# Recognizing a glycine-rich face of a META domain

A protein surface rich in glycine and alanine offers few side chains to grip. A binder must lie close enough to pair with exposed backbone while still accommodating the larger residues nearby. This is the problem facing a nanobody against a META domain-containing protein from Dyadobacter.

Target sequence: MLTLALANLSCRQEASLQRDLELTGSWKLESIVEDNVQMPATNNQLVTSMVFKDKGELEARTASNFISGYYETGQQNTMQIAGGGTQRTETAWGERFINALPAIDHYELKPDRLILYYQNTNQLIFSRMIQ

Starting nanobody sequence: QVQLQESGGGLVQAGGSLRLSCAASGSISSKSYVTWYRQAPGKQREWVATMPPGGELHYASSVEGRFTLSRDNAKNTVYLQMNSLKPEDTAVYYCNLGQDKKFYWGQGTQVTVSS

Predicted structure:
């Protein structure tokens, strides 16, 4: 009985550690889905990205601005983001991205794809960047 | 665990001023992020002002020049001075503290700006 319980704990700990490591790193914004309209990044929007760090810090940037912030994840893939940044003029794309961050409430994570959800079904869709 | 309590909200005429306080039950770490948010009914929650580690302050463009964020370490309190208030500033204002891989939120304080 104790041996089976220890084996189950070890497996759950390994899966949890793997999930935490998969979120940490750099992510490039590939598209925004707002009101069921998918808006893919164009060549001029290629620099929009987020970095999730292992101590809860995050950085985000657009072509115009840099954001320094903090994030918390929880059960059932909940997420909240706080922070602020520079206030240079944004394109509509950059403005949508920046304005979405405080409204993020959960995420979906795959090895090379991160989806952050805001305002019901709206999405920020990222691909992993190599560091 | 840190507890946060906002105060200083209320009803004010356009052009007026309010000072919001966010009192923490324990020390605010020098490595913490302190952020004020606001949310109006039916609208998306938005960042208003933030103090990252290192003290470089950031403000939303809608409030820059009118709002000032400050901190009193002796009182474990962060302040948001709001000047030249507009009806568009009407919202519940929330203080948020990010430290030790966790967020701490206050319950919010209502700010209402009448025209």
């Amino acid at each position: 009985m104790l041996t089976l319980a220890l084996a189950n704990l070890s497996c759950r700990q390994e899966a949890s550690l793997q999930r935490d490591l998969e979120l940490t790193g750099s992510w490039k914004l590939e598209s925004i889905v707002e009101d069921n309209v998918q808006m893919p990044a164009t060549n001029n929007q290629l620099v929009t990205s987020m970095v999730f760090k292992d101590k809860g810090e995050l950085e985000a940037r657009t072509a115009s601005n840099f954001i320094s912030g903090y994030y918390e994840t929880g059960q059932q893939n909940t997420m909240q983001i706080a922070g602020g940044g520079t206030q240079r003029t944004e394109t509509a794309w950059g403005e949508r991205f920046i304005n979405a961050l405080p409204a993020i409430d959960h995420y979906e994570l795959k090895p090379d794809r991160l989806i952050l959800y805001y305002q019901n079904t709206n999405q920020l869709i990222f691909s992993r960047m190599i560091q | 665990q840190v507890q946060l309590q906002e105060s200083g909200g209320g009803l004010v005429q356009a052009g007026g001023s309010l000072r919001l306080s966010c009192a923490a039950s324990g020390s605010i770490s020098s490595k913490s992020y302190v952020t004020w948010y606001r949310q109006a009914p039916g609208k998306q929650r938005e960042w208003v002002a933030t103090m990252p580690p290192g003290g470089e302050l950031h403000y939303a463009s809608s409030v820059e020049g009118r709002f000032t964020l400050s901190r009193d370490n002796a009182k474990n309190t962060v302040y948001l001075q709001m000047n030249s208030l507009k009806p568009e500033d009407t919202a519940v204002y929330y203080c948020n503290l990010g430290q030790d891989k966790k967020f701490y939120w206050g319950q919010g304080t209502q700010v209402t700006v009448s025209s």

Residues are numbered sequentially along each chain, without an antibody numbering scheme. All structures and outcomes here are computed, and none has been checked by experiment.

The target presents one strand from Ser68 to Glu72 and another from Gln80 to Gly85, with a helix bearing Pro102 nearby. The binder meets them with its three CDR loops and with framework residues such as Tyr37 and Trp47. Each mutant is made from, and compared with, the reference: the best design so far.

## The paired strands

The first mutant combines Y33W and F103E. In the starting binder, Tyr33 of CDR1 hydrogen-bonds to target Ser68 and lies along Gly69 and Tyr70, while Phe103 of CDR3 spans target Tyr70 to Glu72 and Gln80 to Ala82. In this model, the pair appears to leave the binder far worse at binding, and no reliable complex emerges. A carboxylate near target Glu72 may be a poor substitute for a phenyl ring, but either replacement could be responsible.

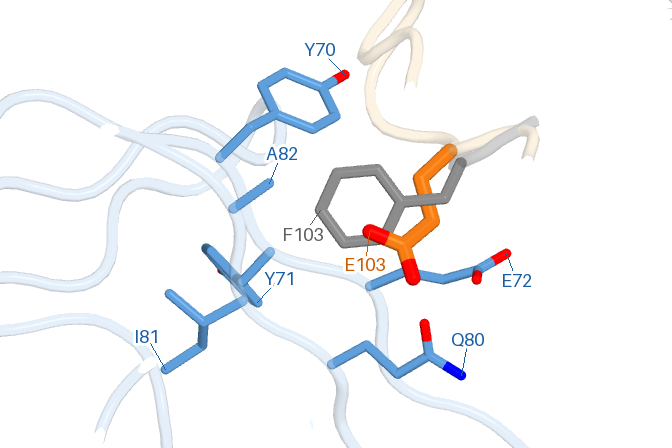
F103E, overlaid on the reference pose beside target Tyr70, Glu72, Gln80 and Ala82, with the old side chain gray, the new one orange and target residues blue. Throughout, dashed lines are the polar contacts of just the one model drawn; a bond that most other predictions lack is treated as absent in the text.

T35N replaces a CDR1 threonine that only grazes target Ala82 and Gly83. Predicted engagement improves, and this mutant becomes the reference. Asn35 rests against Ala82, binder Tyr37 shifts a hydrogen bond from the backbone of target Ile81 to that of Gly83, and the backbone of binder Phe103 bonds to target Glu72. The slightly longer side chain may let the surfaces settle into a better fit.

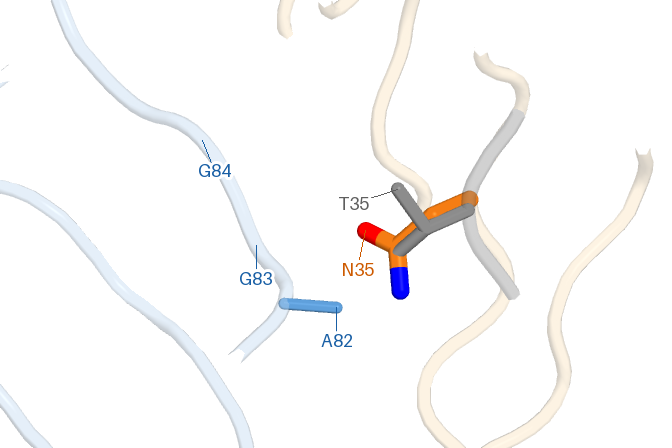
T35N beside target Ala82, Gly83 and Gly84.

N35V removes that asparagine from its seat on Ala82, and the accompanying D100L replaces a CDR3 aspartate whose backbone bonds to target Tyr70. After these replacements, the binder is predicted to bind far more loosely, with no dependable placement. Valine restores threonine's branched shape and leucine removes a charge, but their effects cannot be separated.

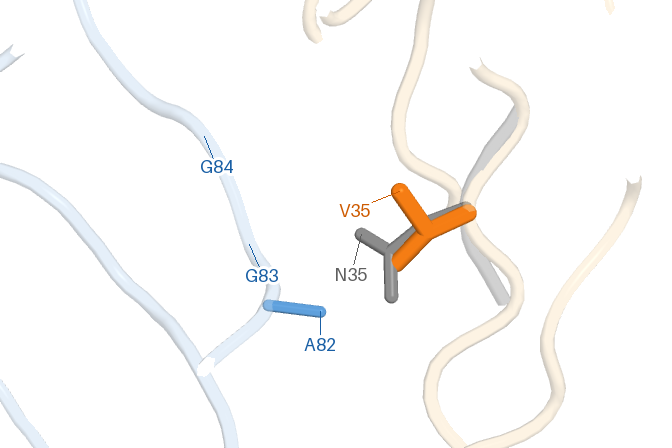
N35V, overlaid on the reference pose near target Ala82, Gly83 and Gly84.

## CDR2 and the glycine run

P52H replaces a CDR2 proline that leans on target Ser68. The model makes this binder far worse at binding and cannot place it with confidence. In this reference, the larger ring or the loss of proline's backbone restraint may upset the fit.

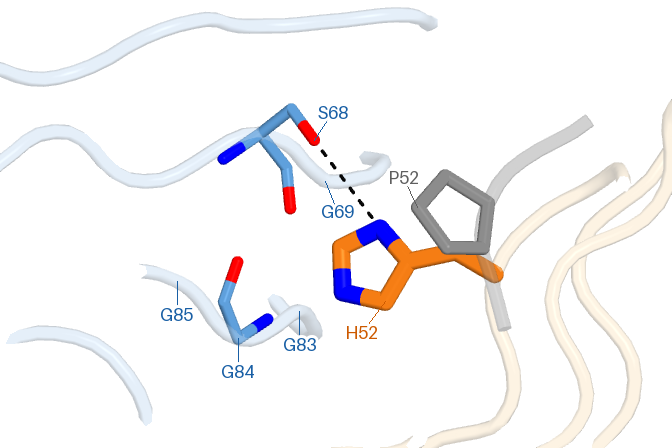
P52H near target Ser68, Gly69 and Gly83 to Gly85.

Another mutant joins P52H to H58Q and K101R. Besides the proline's contact with Ser68, this affects binder His58, which covers target Gly84 and Gly85, and binder Lys101, which meets target Lys55 and bonds through its backbone to Tyr70. Computed engagement falls far below the reference, and the pose is again uncertain. The added replacements do not compensate for P52H.

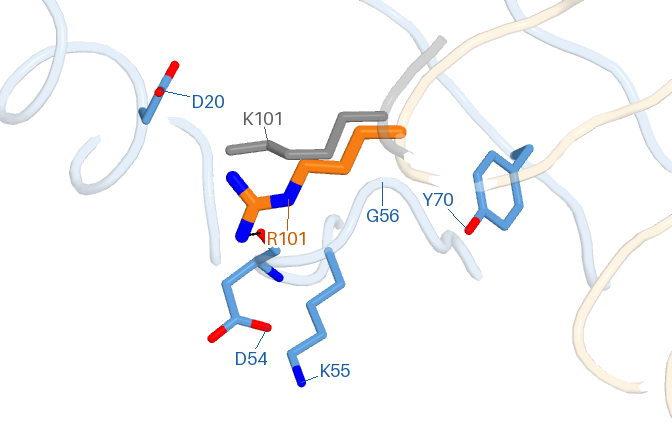
K101R among target Asp54, Lys55, Gly56 and Tyr70.

H58Q alone exchanges the imidazole over those two glycines for a flexible amide. The binder is expected to bind much more loosely. Yet Gln58 still covers both glycines and also bonds to the backbone of Gly85, so the contacts do not explain the loss.

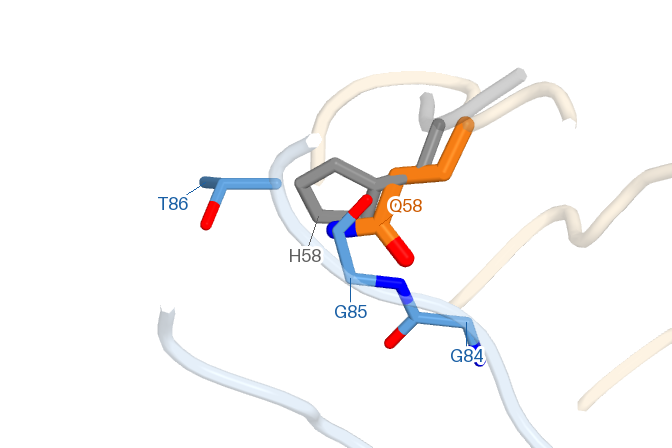
H58Q beside target Gly84, Gly85 and Thr86.

## Around target Tyr70

G98A and Q99K replace two CDR3 residues that merely brush target Tyr70. In this model, they appear to weaken binding greatly. The binder adopts a different pose, in which neither new residue keeps a steady contact. Residues on the fringe of the interface may still matter through the shape of their loop.

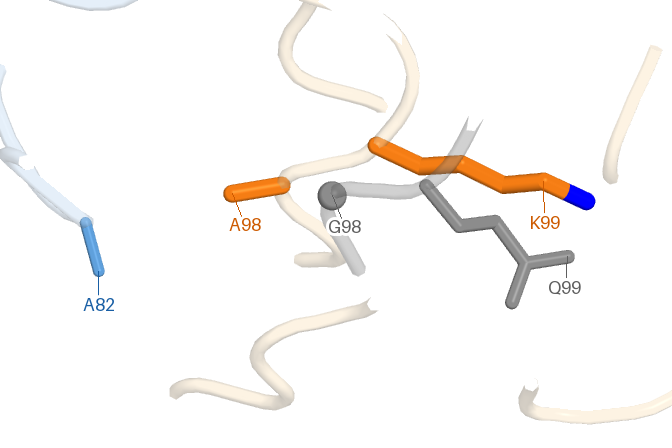
G98A and Q99K near target Ala82, with the old binder overlaid on the new pose.

Y33F, paired with G98A, removes the hydroxyl from a tyrosine that bonds to target Ser68 and, in this reference, touches Glu57, Gly69 and Tyr70 as well. Gly98 has only its light contact with Tyr70. Predicted engagement drops sharply, and no trustworthy pose is found. The missing hydroxyl, the added methyl or both could contribute.

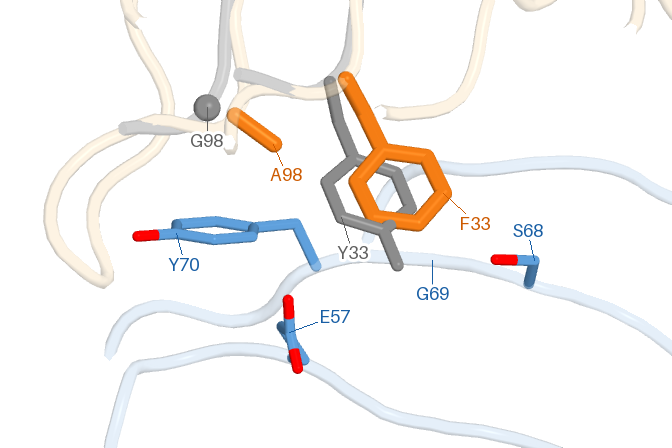
Y33F and G98A, overlaid on the reference pose with target Glu57, Ser68, Gly69 and Tyr70.

The next mutant carries Y33K, Y59S and K102Y. Binder Tyr33 has the broad contact just described, whereas Tyr59 skims target Gln87 and Lys102 skims target Tyr70 and Glu72. The modelled binder likely holds far more loosely, and its position is unresolved. Burying lysine's charge against the strand could be costly, although this mutant does not isolate that effect.

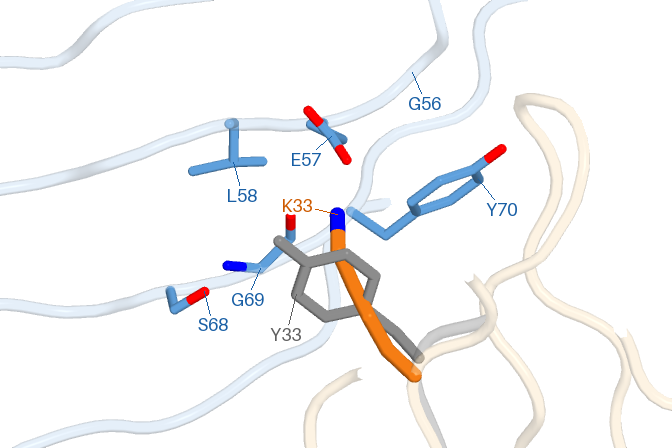
Y33K, overlaid on the reference pose near target Glu57, Ser68, Gly69 and Tyr70.

Y33W on its own puts an indole where the tyrosine lies along target Ser68 to Tyr70. The model again gives a far poorer binder with no reliable pose, and tryptophan may simply be too broad for the space. Since Y33W is so damaging alone in this reference, the first mutant says little about F103E.

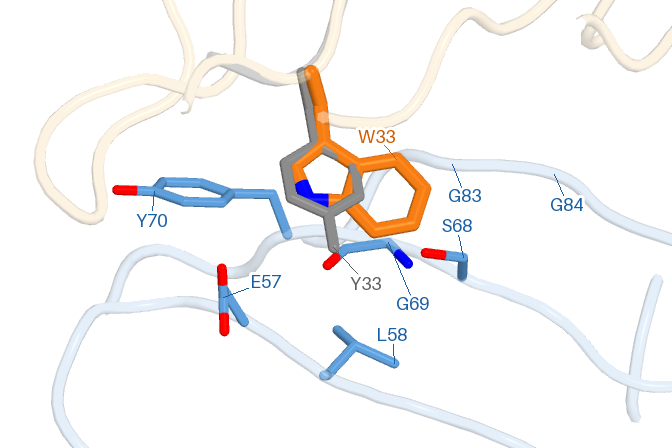
Y33W, overlaid on the reference pose between target Ser68 to Tyr70 and Gly83 and Gly84.

Y33F returns with G98N, again changing the tyrosine bonded to Ser68 and the glycine at the edge of Tyr70. Computed engagement is greatly reduced. The binder docks differently: Phe33 meets target Tyr70, Glu72, Gln80 and Ala82, the patch formerly under binder Phe103, while Asn98 bonds to the backbone of target Ile81 and touches Pro102. These new contacts apparently cannot make up for the arrangement they displace.

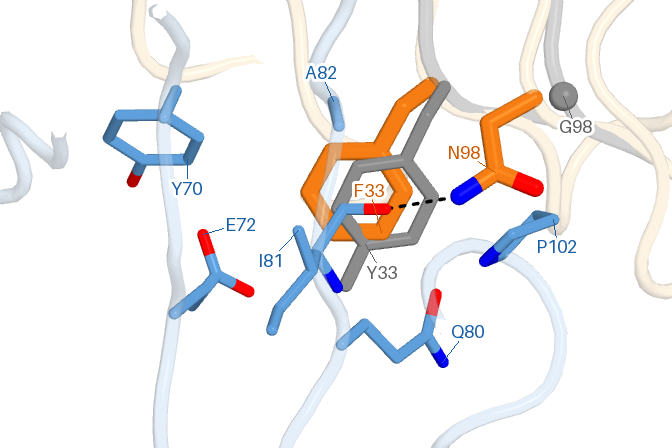
Y33F and G98N with target Tyr70, Glu72, Gln80, Ile81, Ala82 and Pro102, the old binder overlaid on the new pose.

## The patch around target Ala82

N35K and F103L replace the asparagine resting on target Ala82 and the phenylalanine bridging both strands. After this pair, binding is predicted to be far looser, and the binder finds no clear placement. Lysine may be too long and charged for so close an approach, and leucine covers less surface than a phenyl ring. Either could account for the result.

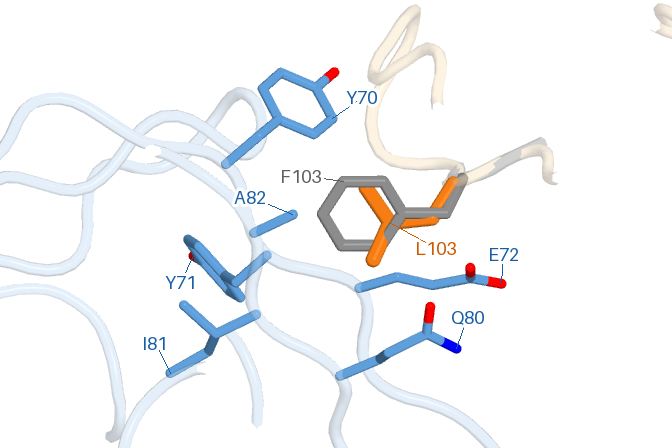
F103L, overlaid on the reference pose against target Tyr70 to Glu72 and Gln80 to Ala82.

N96S shortens a CDR3 asparagine that makes only glancing contact with target Ala82. In this model, it appears to leave the binder much worse at binding. Ser96 keeps the glancing contact, but binder Asn35 no longer rests on Ala82. Asn96 may therefore help support the residues around it.

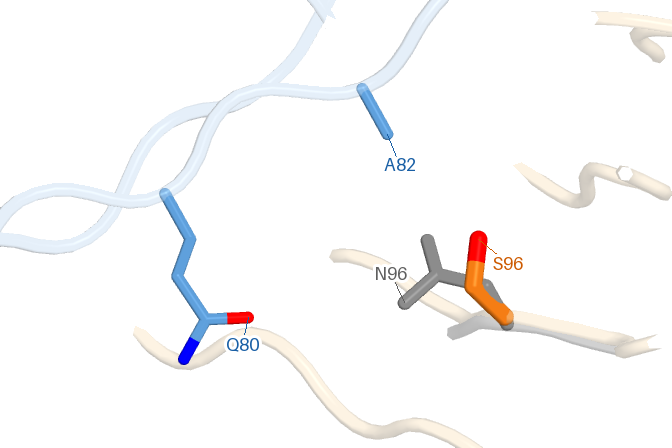
N96S near target Gln80 and Ala82.

Y59F, K102R and F103H together alter the binder's faint contacts with target Gln87, Tyr70 and Glu72, along with the ring that spans the strands. Predicted engagement is far below the reference, with no credible pose. Histidine may be too polar for the Phe103 site, but its share of the loss is unknown.

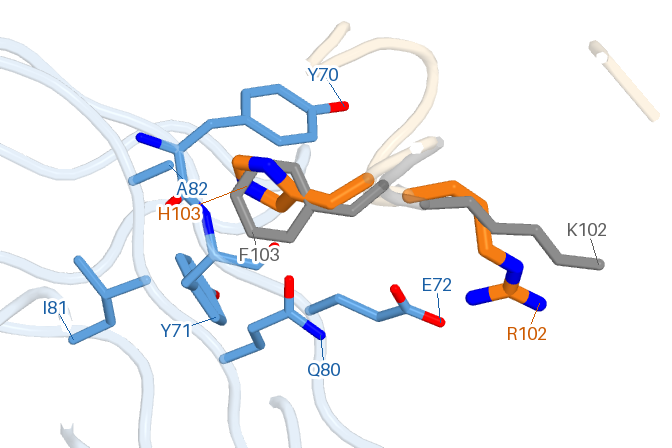
F103H and K102R, overlaid on the reference pose with target Tyr70 to Glu72 and Gln80 to Ala82.

## The loops on either side of the strands

P52H now comes with G98V, replacing the proline against target Ser68 and the glycine that brushes Tyr70. The binder is predicted to bind more tightly, and this mutant becomes the reference. His52 hydrogen-bonds to Ser68 and to the backbone of Gly84, and Val98 lies against Tyr70. Binder Tyr33 gains a bond to the backbone of target Gly69, while Asn35 loses its hold on Ala82.

Because P52H alone is unfavorable, G98V makes the difference here, perhaps by seating the binder so that the histidine fits. Valine offers the tyrosine ring more nonpolar surface than the alanine or asparagine tried earlier, but it is never tested alone.

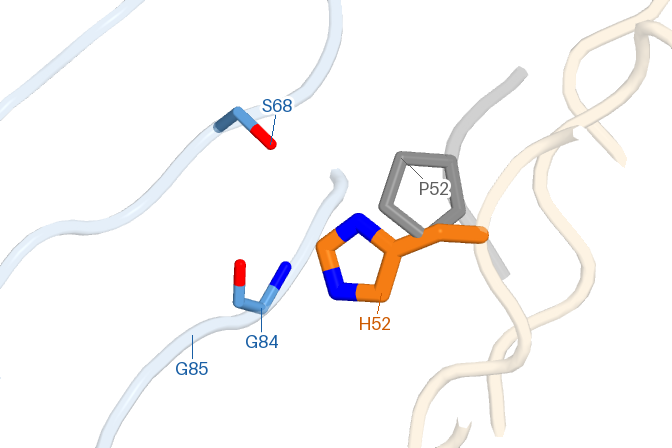
P52H beside target Ser68, Gly84 and Gly85.

Y33M, H58Q and K101G follow together. In the new reference, binder Tyr33 lies along target Ser68 to Tyr70 and bonds to Ser68 and Gly69, His58 touches Gly85, and Lys101 rests on Tyr70. In this model, the combination appears to improve binding, and all three replacements are kept. Met33 contacts Gly69, Tyr70 and Gly83, Gln58 bonds to the backbone of Gly85, and Gly101 only grazes Glu72. Binder His52 loses its hydrogen bonds.

Flexible, uncharged methionine may fit between the strands in a way that the rings and lysine do not, though no single replacement can be credited. H58Q makes the same bond as when it fared badly alone, which suggests that its effect depends on its surroundings.

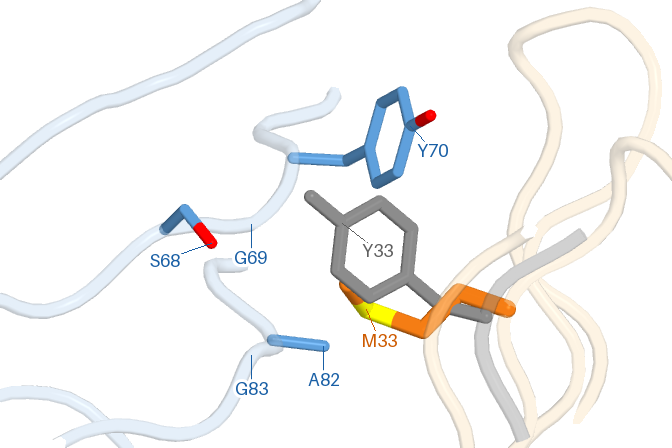
Y33M among target Ser68, Gly69, Tyr70, Ala82 and Gly83.

## The whole interface

This last mutant is the best overall, carrying Y33M, T35N, P52H, H58Q, G98V and K101G. Its interface is modelled with confidence, and its predicted binding is far better than that of the starting design.

Final nanobody sequence: QVQLQESGGGLVQAGGSLRLSCAASGSISSKSMVNWYRQAPGKQREWVATMHPGGELQYASSVEGRFTLSRDNAKNTVYLQMNSLKPEDTAVYYCNLVQDGKFYWGQGTQVTVSS

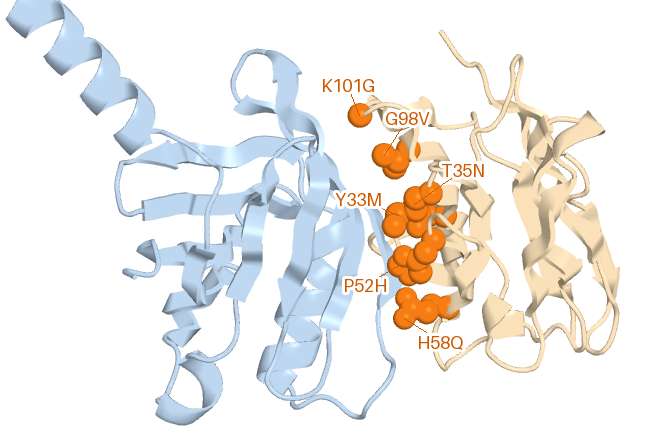
The final complex, with the target pale blue, the binder pale orange and the side chains that differ from the start as orange spheres.

The predictions favor nonpolar cover around target Tyr70 and Ala82, supplied by binder Met33, Val98 and Phe103. Every mutant lacking Phe103 fares badly, though each has other replacements too. The target's run from Gly83 to Gly85 takes hydrogen bonds to its backbone from binder Tyr37, Trp47, Thr50 and Gln58, with His52 lying against Gly84. At the margins, binder Gln44 and Arg45 meet the target helix, Ser61 bonds through its backbone to target Gln87, and Trp105 bonds to target Gln80.

Near target Ala82, the predictions favor asparagine at binder positions 35 and 96, even where direct contact is slight. They disfavor tryptophan at position 33 and, less certainly, new charges at positions 33, 35 and 103. His52 and Gln58 are favored only in combination with other replacements, so neither should be introduced alone. What this target appears to reward is a close fit of the loops together, which an extra hydrogen bond does not guarantee.